The target was a DUF7508 domain-containing protein from Alphaproteobacteria, possibly a single domain of it: MSGLGIREAWRPFNQEAISELSAVLGVYEIGNSTGETLRIGYAGGRSLFGLRSELVDLLNASVPDGCCFRVECNMQYMSRWKELLMDHVARHGSIPPLNPPEDATNIGQLGQRVRGEQL

The starting design was a 91-residue minibinder: MSLEEKIKKEIFDYLKPYISEVSDIDVEATVEAAEELMKELNKKYKIKPIDKESLKKLIKYAKSQGLSPKEIIYAIIDFFEEEIYINKNLN

Predicted structure:
Amino acid sequence: MSGLGIREAWRPFNQEAISELSAVLGVYEIGNSTGETLRIGYAGGRSLFGLRSELVDLLNASVPDGCCFRVECNMQYMSRWKELLMDHVARHGSIPPLNPPEDATNIGQLGQRVRGEQL
Amino acid sequence: MSLEEKIKKEIFDYLKPYISEVSDIDVEATVEAAEELMKELNKKYKIKPIDKESLKKLIKYAKSQGLSPKEIIYAIIDFFEEEIYINKNLN
């Protein structure tokens, strides 16, 4: 059962692991120590250094100790981000707990697609 | 059709003839086309102008990654969608 999720293995969410990322655009997931997704985000055209800078900014914010992350390079980052987010909502009933609440308001039309494909 | 869907369709329809029919994307011409589209979108939907330098960087990056012209159109659409999302939530 390969899901719609990011296929890369989880990495420890710390400065060393983030520093190994290249400055690419795409999507990321933050998970807790038991592999539960806490946040799904993207690094798009507004990011300073793509996924690396977005994850550094997040690491410096209030993220629980012991988190993991994984990334996917994807130039269609908004489409992929919405896909991941809608899949999460279909499975769990809500967006990830560390996502900004407004992220839920922007998946309405794609939420219909996720429901159709998941049901 | 939602406002977001309408805007995405307009972006795609506008850019497709400029980009999908060429084998080598002309970055400056593409940016000019996107800038003209941005002016029309601002008039019609009150969407803030897109940062021209960020768009140019995006297109140059996409070319460096070996994306086809069609794939570059999709990247530009995602860039516009990002801007729409940010403007919608930031007032």

The site centred on the target's stretch from M75 to S79 and a neighbouring loop bearing G44, G45 and R46. The binder's fourth helix lay across both, presenting the acidic residues D78, E81, E82 and E83 among the aromatics Y74, F79 and Y85. Its third helix approached the target's V24 and M75, while its first reached the target's K82 and Q109.

All structures and effects described here came from computational models, and none was checked by experiment. Each step made one or more changes to the baseline, the best design up to that point, and was judged against it.

The first step, F79->Q in the binder's fourth helix, was predicted to diminish binding. The phenylalanine had rested against the target's G45, and with glutamine the binder could not be placed reliably. Glycine leaves the backbone exposed, and a flat ring probably covered that surface better than a flexible, polar side chain could.

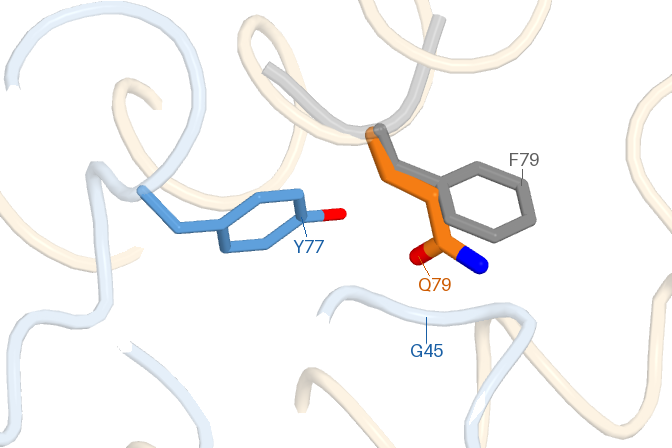
F79->Q near the target's G45 and Y77, with the old side chain in gray, the new one in orange and target residues in blue. Here and below, any dashes link polar atoms that lie close in one sampled model; the discussion ignores those that don't recur across predictions.

E82->D, in the same helix, was also predicted to diminish binding. The glutamate had nestled among the target's Y42, G44, R46, Y77 and M78, hydrogen-bonding to Y77 and the backbone of G45. The variant had no dependable pose. Aspartate keeps the charge but is one methylene shorter, so it may have fallen short of those partners.

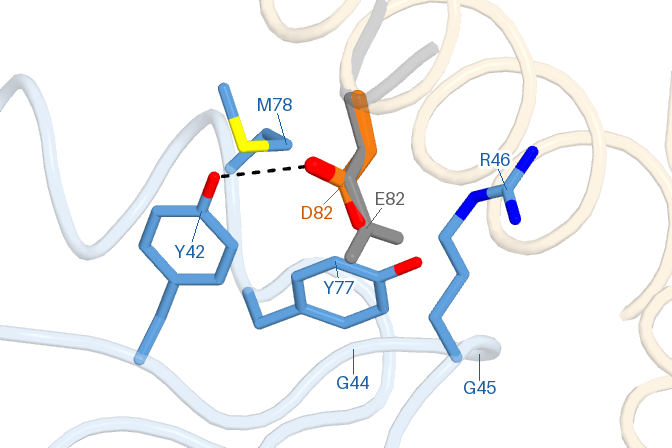
E82->D among the target's Y42, G44, G45, R46, Y77 and M78.

With F79->Y, predicted binding was essentially unchanged. Tyrosine lay against the target's G45 just as phenylalanine had, suggesting that the ring did the work and the added hydroxyl was merely tolerated. The baseline kept F79.

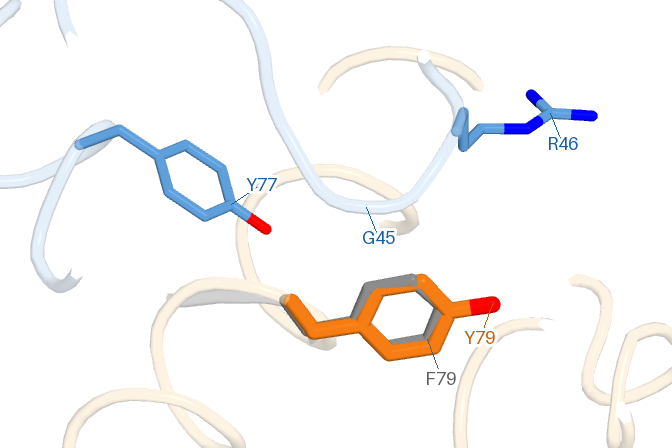
F79->Y beside the target's G45, R46 and Y77.

A charge reversal in the first helix, E4->K, was predicted to diminish binding. The binder's glutamate had formed a salt bridge with the target's K82, and the variant's placement was uncertain. A lysine here would plausibly have traded that attraction for repulsion.

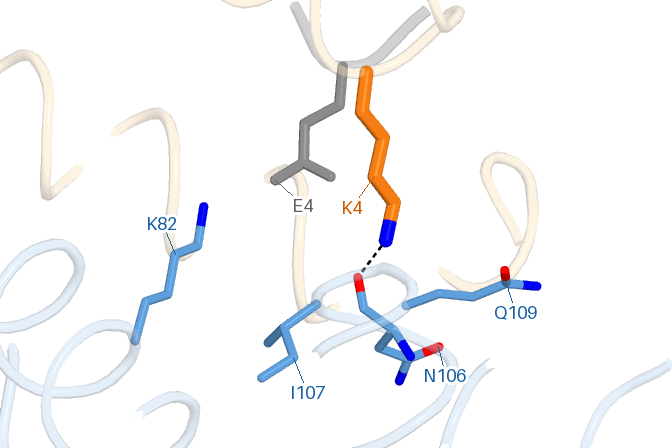
E4->K near the target's K82, N106, I107 and Q109.

Predicted binding fell with A62->W in the third helix. The alanine had only grazed the target's M75, and the tryptophan variant yielded no trustworthy complex. The slight contact evidently did not mean there was room for a large ring.

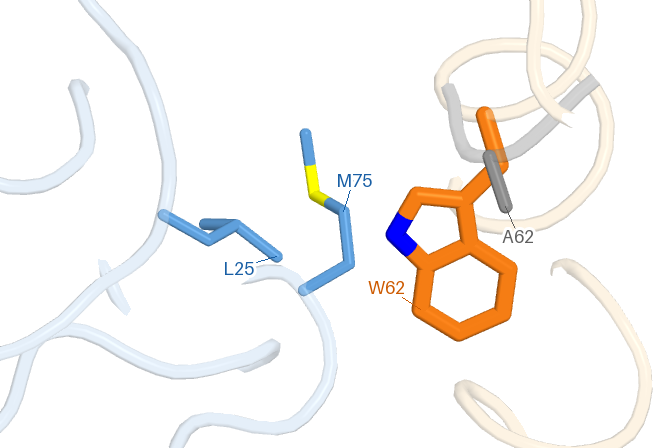
A62->W near the target's L25 and M75.

Shortening another fourth-helix glutamate, E83->D, was predicted to diminish binding. The binder's E83 had lain along the target's R46 and formed a salt bridge with it. With aspartate no clear pose emerged, which suggested that this pairing depended on reach as well as charge.

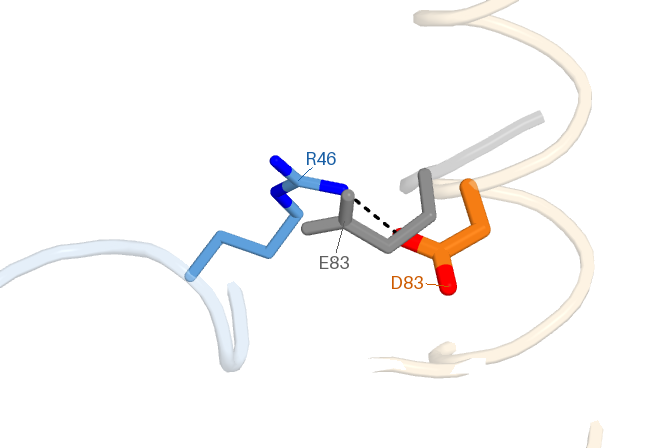
E83->D beside the target's R46.

The paired changes L67->I + E81->S were predicted to diminish binding sharply. The binder's L67, in the loop after the third helix, had touched the target's M75, while its E81 had leaned on the target's M78. Isoleucine branches closer to the backbone than leucine, and serine offers little packing surface. Either could have disturbed the fit, but the variant had no reliable pose and the effects could not be separated.

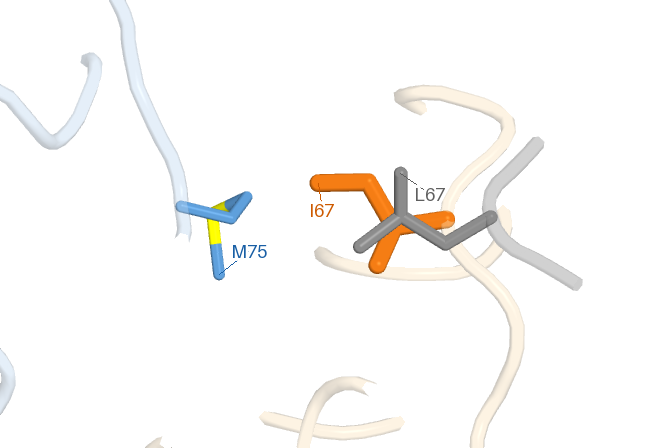
L67->I beside the target's M75, with the variant overlaid on the earlier design's pose.

K46->G + L58->F was predicted to boost binding, and this design became the baseline. Position 46, in a binder loop, made no persistent contact with the target before or after. In the third helix, L58 had reached only the target's M75, whereas F58 also met L25, G45 and Y77. The binder's Y61 gained a contact with L25 as well. A broader ring filling this largely nonpolar patch was the likelier explanation, although neither change was tried alone.

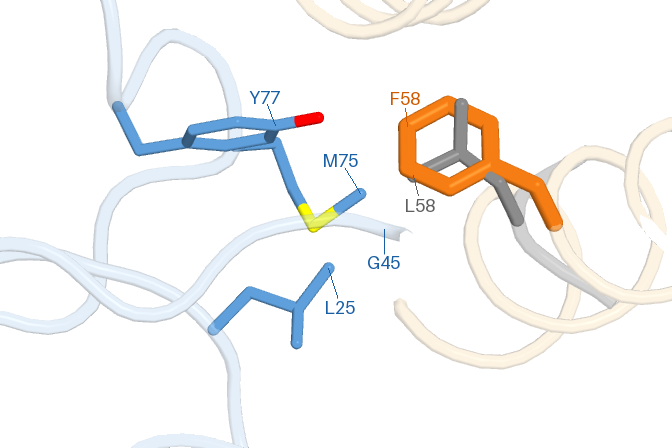
L58->F among the target's L25, G45, M75 and Y77.

On this new baseline, E82->A was predicted to diminish binding severely, and the model no longer settled on a pose. Alanine could supply neither the glutamate's hydrogen bonds to the target's G45 and Y77 nor its extensive packing. Together with the aspartate result, this implied that the pocket called for a carboxylate on a full-length side chain.

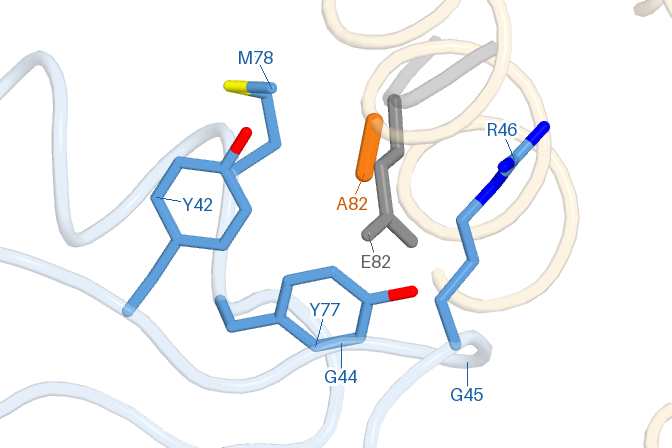
E82->A facing the target's Y42, G44, G45, R46, Y77 and M78.

The third-helix change Y61->L was predicted to boost binding and was carried forward. Tyrosine had packed against the target's L25 and M75 and hydrogen-bonded to the backbone of A23. Leucine gave up the hydrogen bond but kept the packing, and the binder's Q65 now touched M75. The smaller side chain may have let the helix sit more snugly, though the contacts alone did not establish why it was preferred.

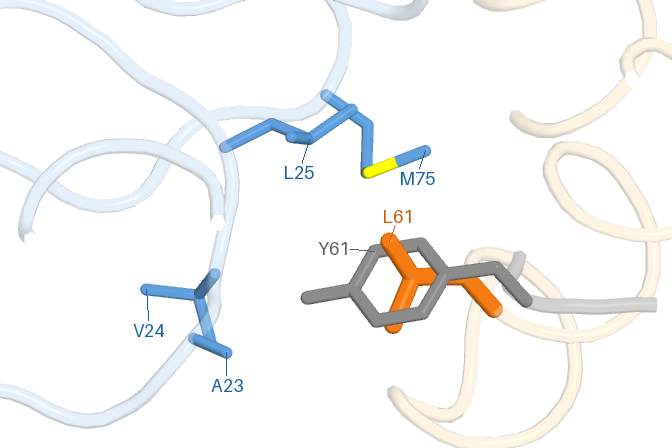
Y61->L near the target's A23, V24, L25 and M75.

A steep loss of binding was predicted for F79->D + E82->P, which left no credible complex. The changes removed both the ring over the target's G45 and the glutamate bonded to G45 and Y77. Proline also lacks the backbone NH that a helix relies on, so the fourth helix may have been distorted. How much each change contributed was unknown.

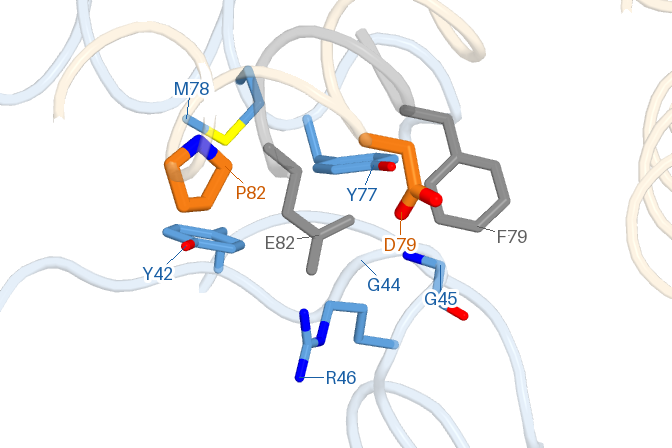
F79->D + E82->P near the target's Y42, G44, G45, R46, Y77 and M78, with the variant overlaid on the earlier design's pose.

D78->A, in the fourth helix, was predicted to diminish binding. The aspartate had accepted hydrogen bonds from the target's backbone at Y77, M78 and S79, and from the S79 side chain. Alanine merely packed against the target's Q76 and Y77. The binder's K8 picked up a hydrogen bond to S79, but its F58, L61 and Q65 all lost touch with M75. The carboxylate thus seemed to position the binder well beyond its own contacts.

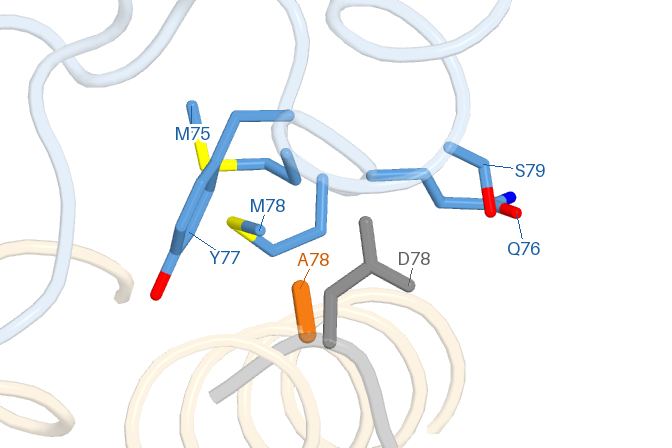
D78->A beside the target's M75, Q76, Y77, M78 and S79.

For D78->Q + E83->R, the prediction was greatly diminished binding, with no well-defined pose. Glutamine replaced the compact carboxylate at the target's Y77 to S79 backbone with a longer, neutral group. Arginine put a positive charge where E83 had paired with the target's R46. Both were plausible liabilities, and this step could not distinguish them.

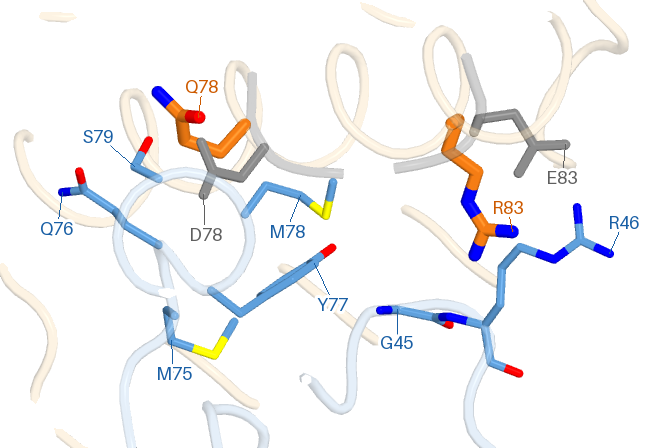
D78->Q + E83->R near the target's R46 and M75 to S79, with the variant overlaid on the earlier design's pose.

Q65->F, in the third helix, was predicted to diminish binding. Glutamine had touched the target's M75, and phenylalanine kept that contact while adding V24. The contacts did not explain the decline, but showed that extra nonpolar packing was no guarantee of improvement.

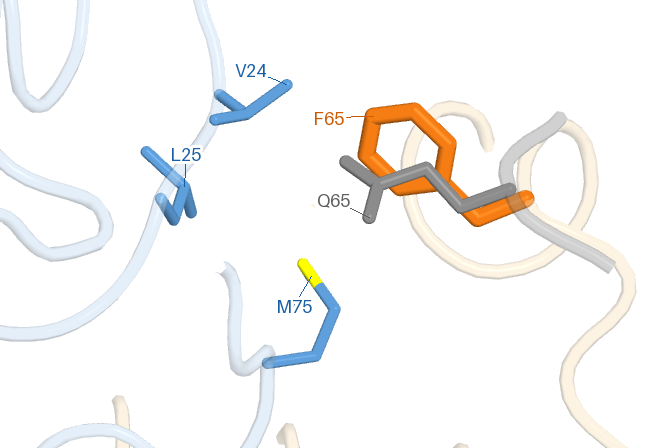
Q65->F near the target's V24, L25 and M75.

E4->L was predicted to boost binding substantially and gave a new baseline. By this stage the binder's E4 no longer held its salt bridge to the target's K82, or any other lasting contact. Leucine packed against the target's L110, while the binder's Q65 slipped away from M75. A nonpolar partner for L110 probably secured the first helix, something the charged lysine tried earlier would have been poorly suited to do.

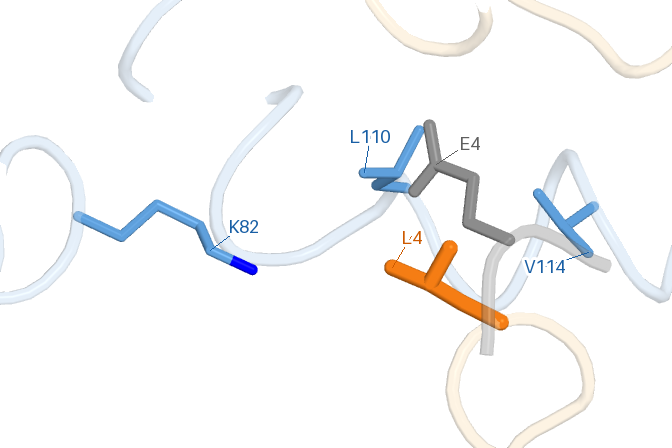
E4->L near the target's K82, L110 and V114.

Binding was predicted to weaken with I7->T + L90->M. Position 7, in the first helix, had no consistent target contact in either form. The binder's L90, near its C-terminus, had packed against the target's V114, and methionine did not. Also lost were the binder's L4 contact with L110 and its hydrogen bonds from K57 to the L48 backbone and from the F79 backbone to Y77. Threonine may have loosened the binder's own packing, or methionine may have fitted poorly, but neither was isolated.

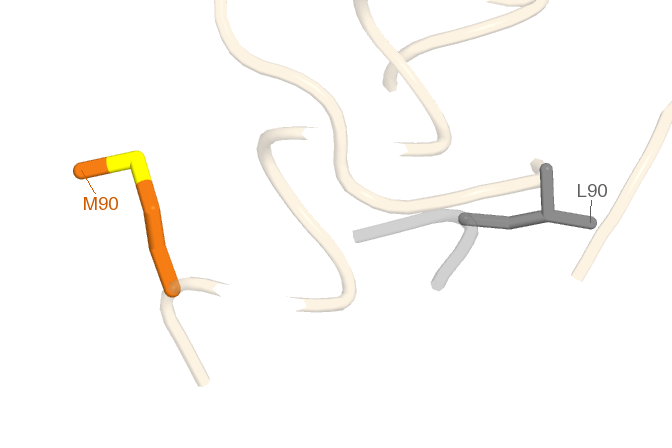
L90->M, with the old binder overlaid on the new pose and no target residue close enough to be drawn.

E81->R was predicted to diminish binding markedly. In the baseline, this fourth-helix glutamate packed against the target's M78 and formed a salt bridge with its K82. Arginine kept the packing and hydrogen-bonded to the target's S79 and L110 backbone. The binder's L4 and E5 found new contacts around the target's Q109 to Q112, and its K8 no longer sat near the like-charged K82, but its K57 lost the bond to L48. The gains apparently could not offset replacing the acidic partner of K82 with a positive charge.

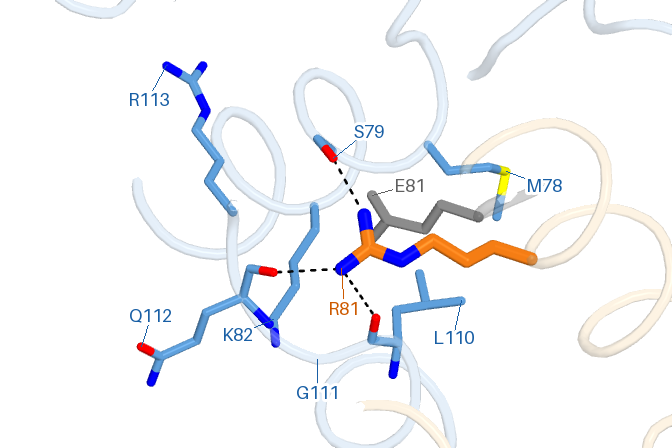
E81->R near the target's M78, S79, K82 and L110 to R113.

A large drop in predicted binding followed F79->I. Isoleucine still touched the target's G45, but the backbone hydrogen bond from this position to Y77 disappeared. So did the binder's F58 contact with G45 and the hydrogen bonds from its K57 and E82 to the target's backbone at L48 and R46. Since tyrosine had been tolerated and glutamine had not, the position seemed to need a flat aromatic ring, for which a branched aliphatic group was no substitute.

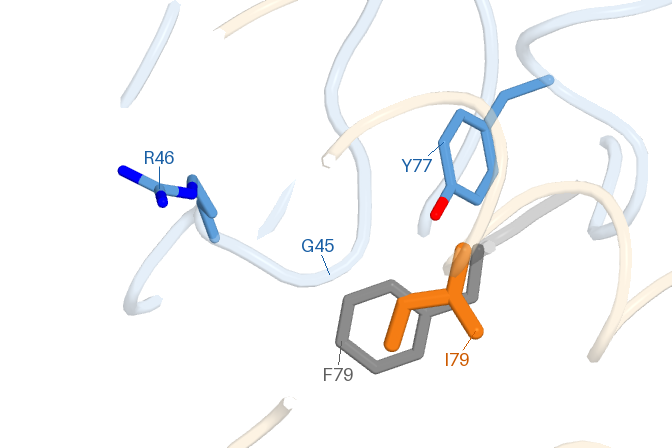
F79->I beside the target's G45, R46 and Y77.

A62->Y was predicted to diminish binding strongly. Where alanine had just brushed the target's M75, tyrosine packed against both L25 and M75. However, the binder's F58 lost M75, its L4 lost L110, and its K57 lost the bond to the L48 backbone. As with tryptophan, the bulk probably crowded the third helix against the target and displaced more useful contacts.

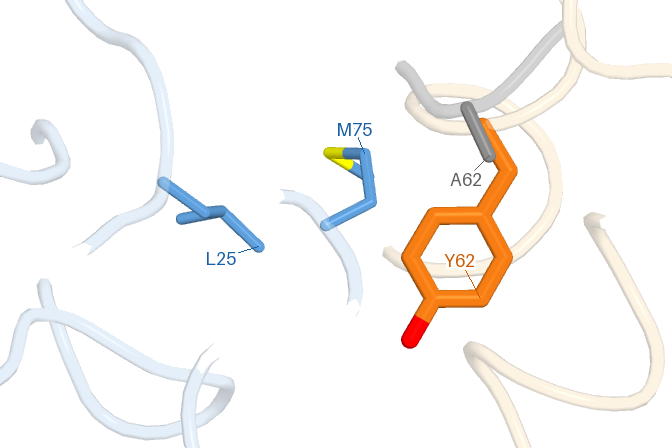
A62->Y near the target's L25 and M75.

The best design overall carried E4->L + K46->G + L58->F + Y61->L. It had a confidently modelled interface and was predicted to bind far better than the starting design. Its sequence was: MSLLEKIKKEIFDYLKPYISEVSDIDVEATVEAAEELMKELNKKYGIKPIDKESLKKFIKLAKSQGLSPKEIIYAIIDFFEEEIYINKNLN

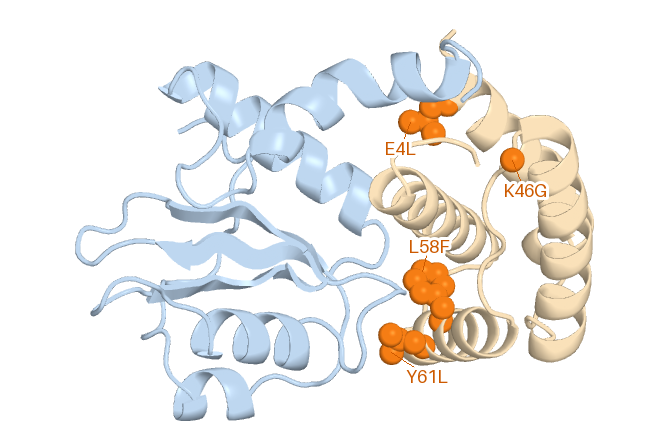
The whole final complex, with the target in pale blue, the binder in pale orange and side chains that differ from the start as orange spheres.

For this target, the predictions favored an acidic fourth helix with side chains of the right length. The binder's D78 gripped the target's backbone from Y77 to S79, E82 reached in to G45 and Y77, E83 paired with R46, and E81 paired with K82. An aromatic ring at binder position 79, phenylalanine or tyrosine, covered the target's G45. The binder's Y74, Y85 and I86 also lined the interface but were never varied.

Around that polar centre, the predictions favored well-fitted nonpolar groups: phenylalanine at binder position 58 and leucine at 61 against the target's L25 and M75, a small alanine at 62, and leucine at 4 against the target's L110, with L3 and L90 resting on V114 nearby. They disfavored shortening or removing the central carboxylates, placing positive charge opposite the target's K82 and probably R46, giving up the ring at 79, and adding bulky aromatics at 62 or 65.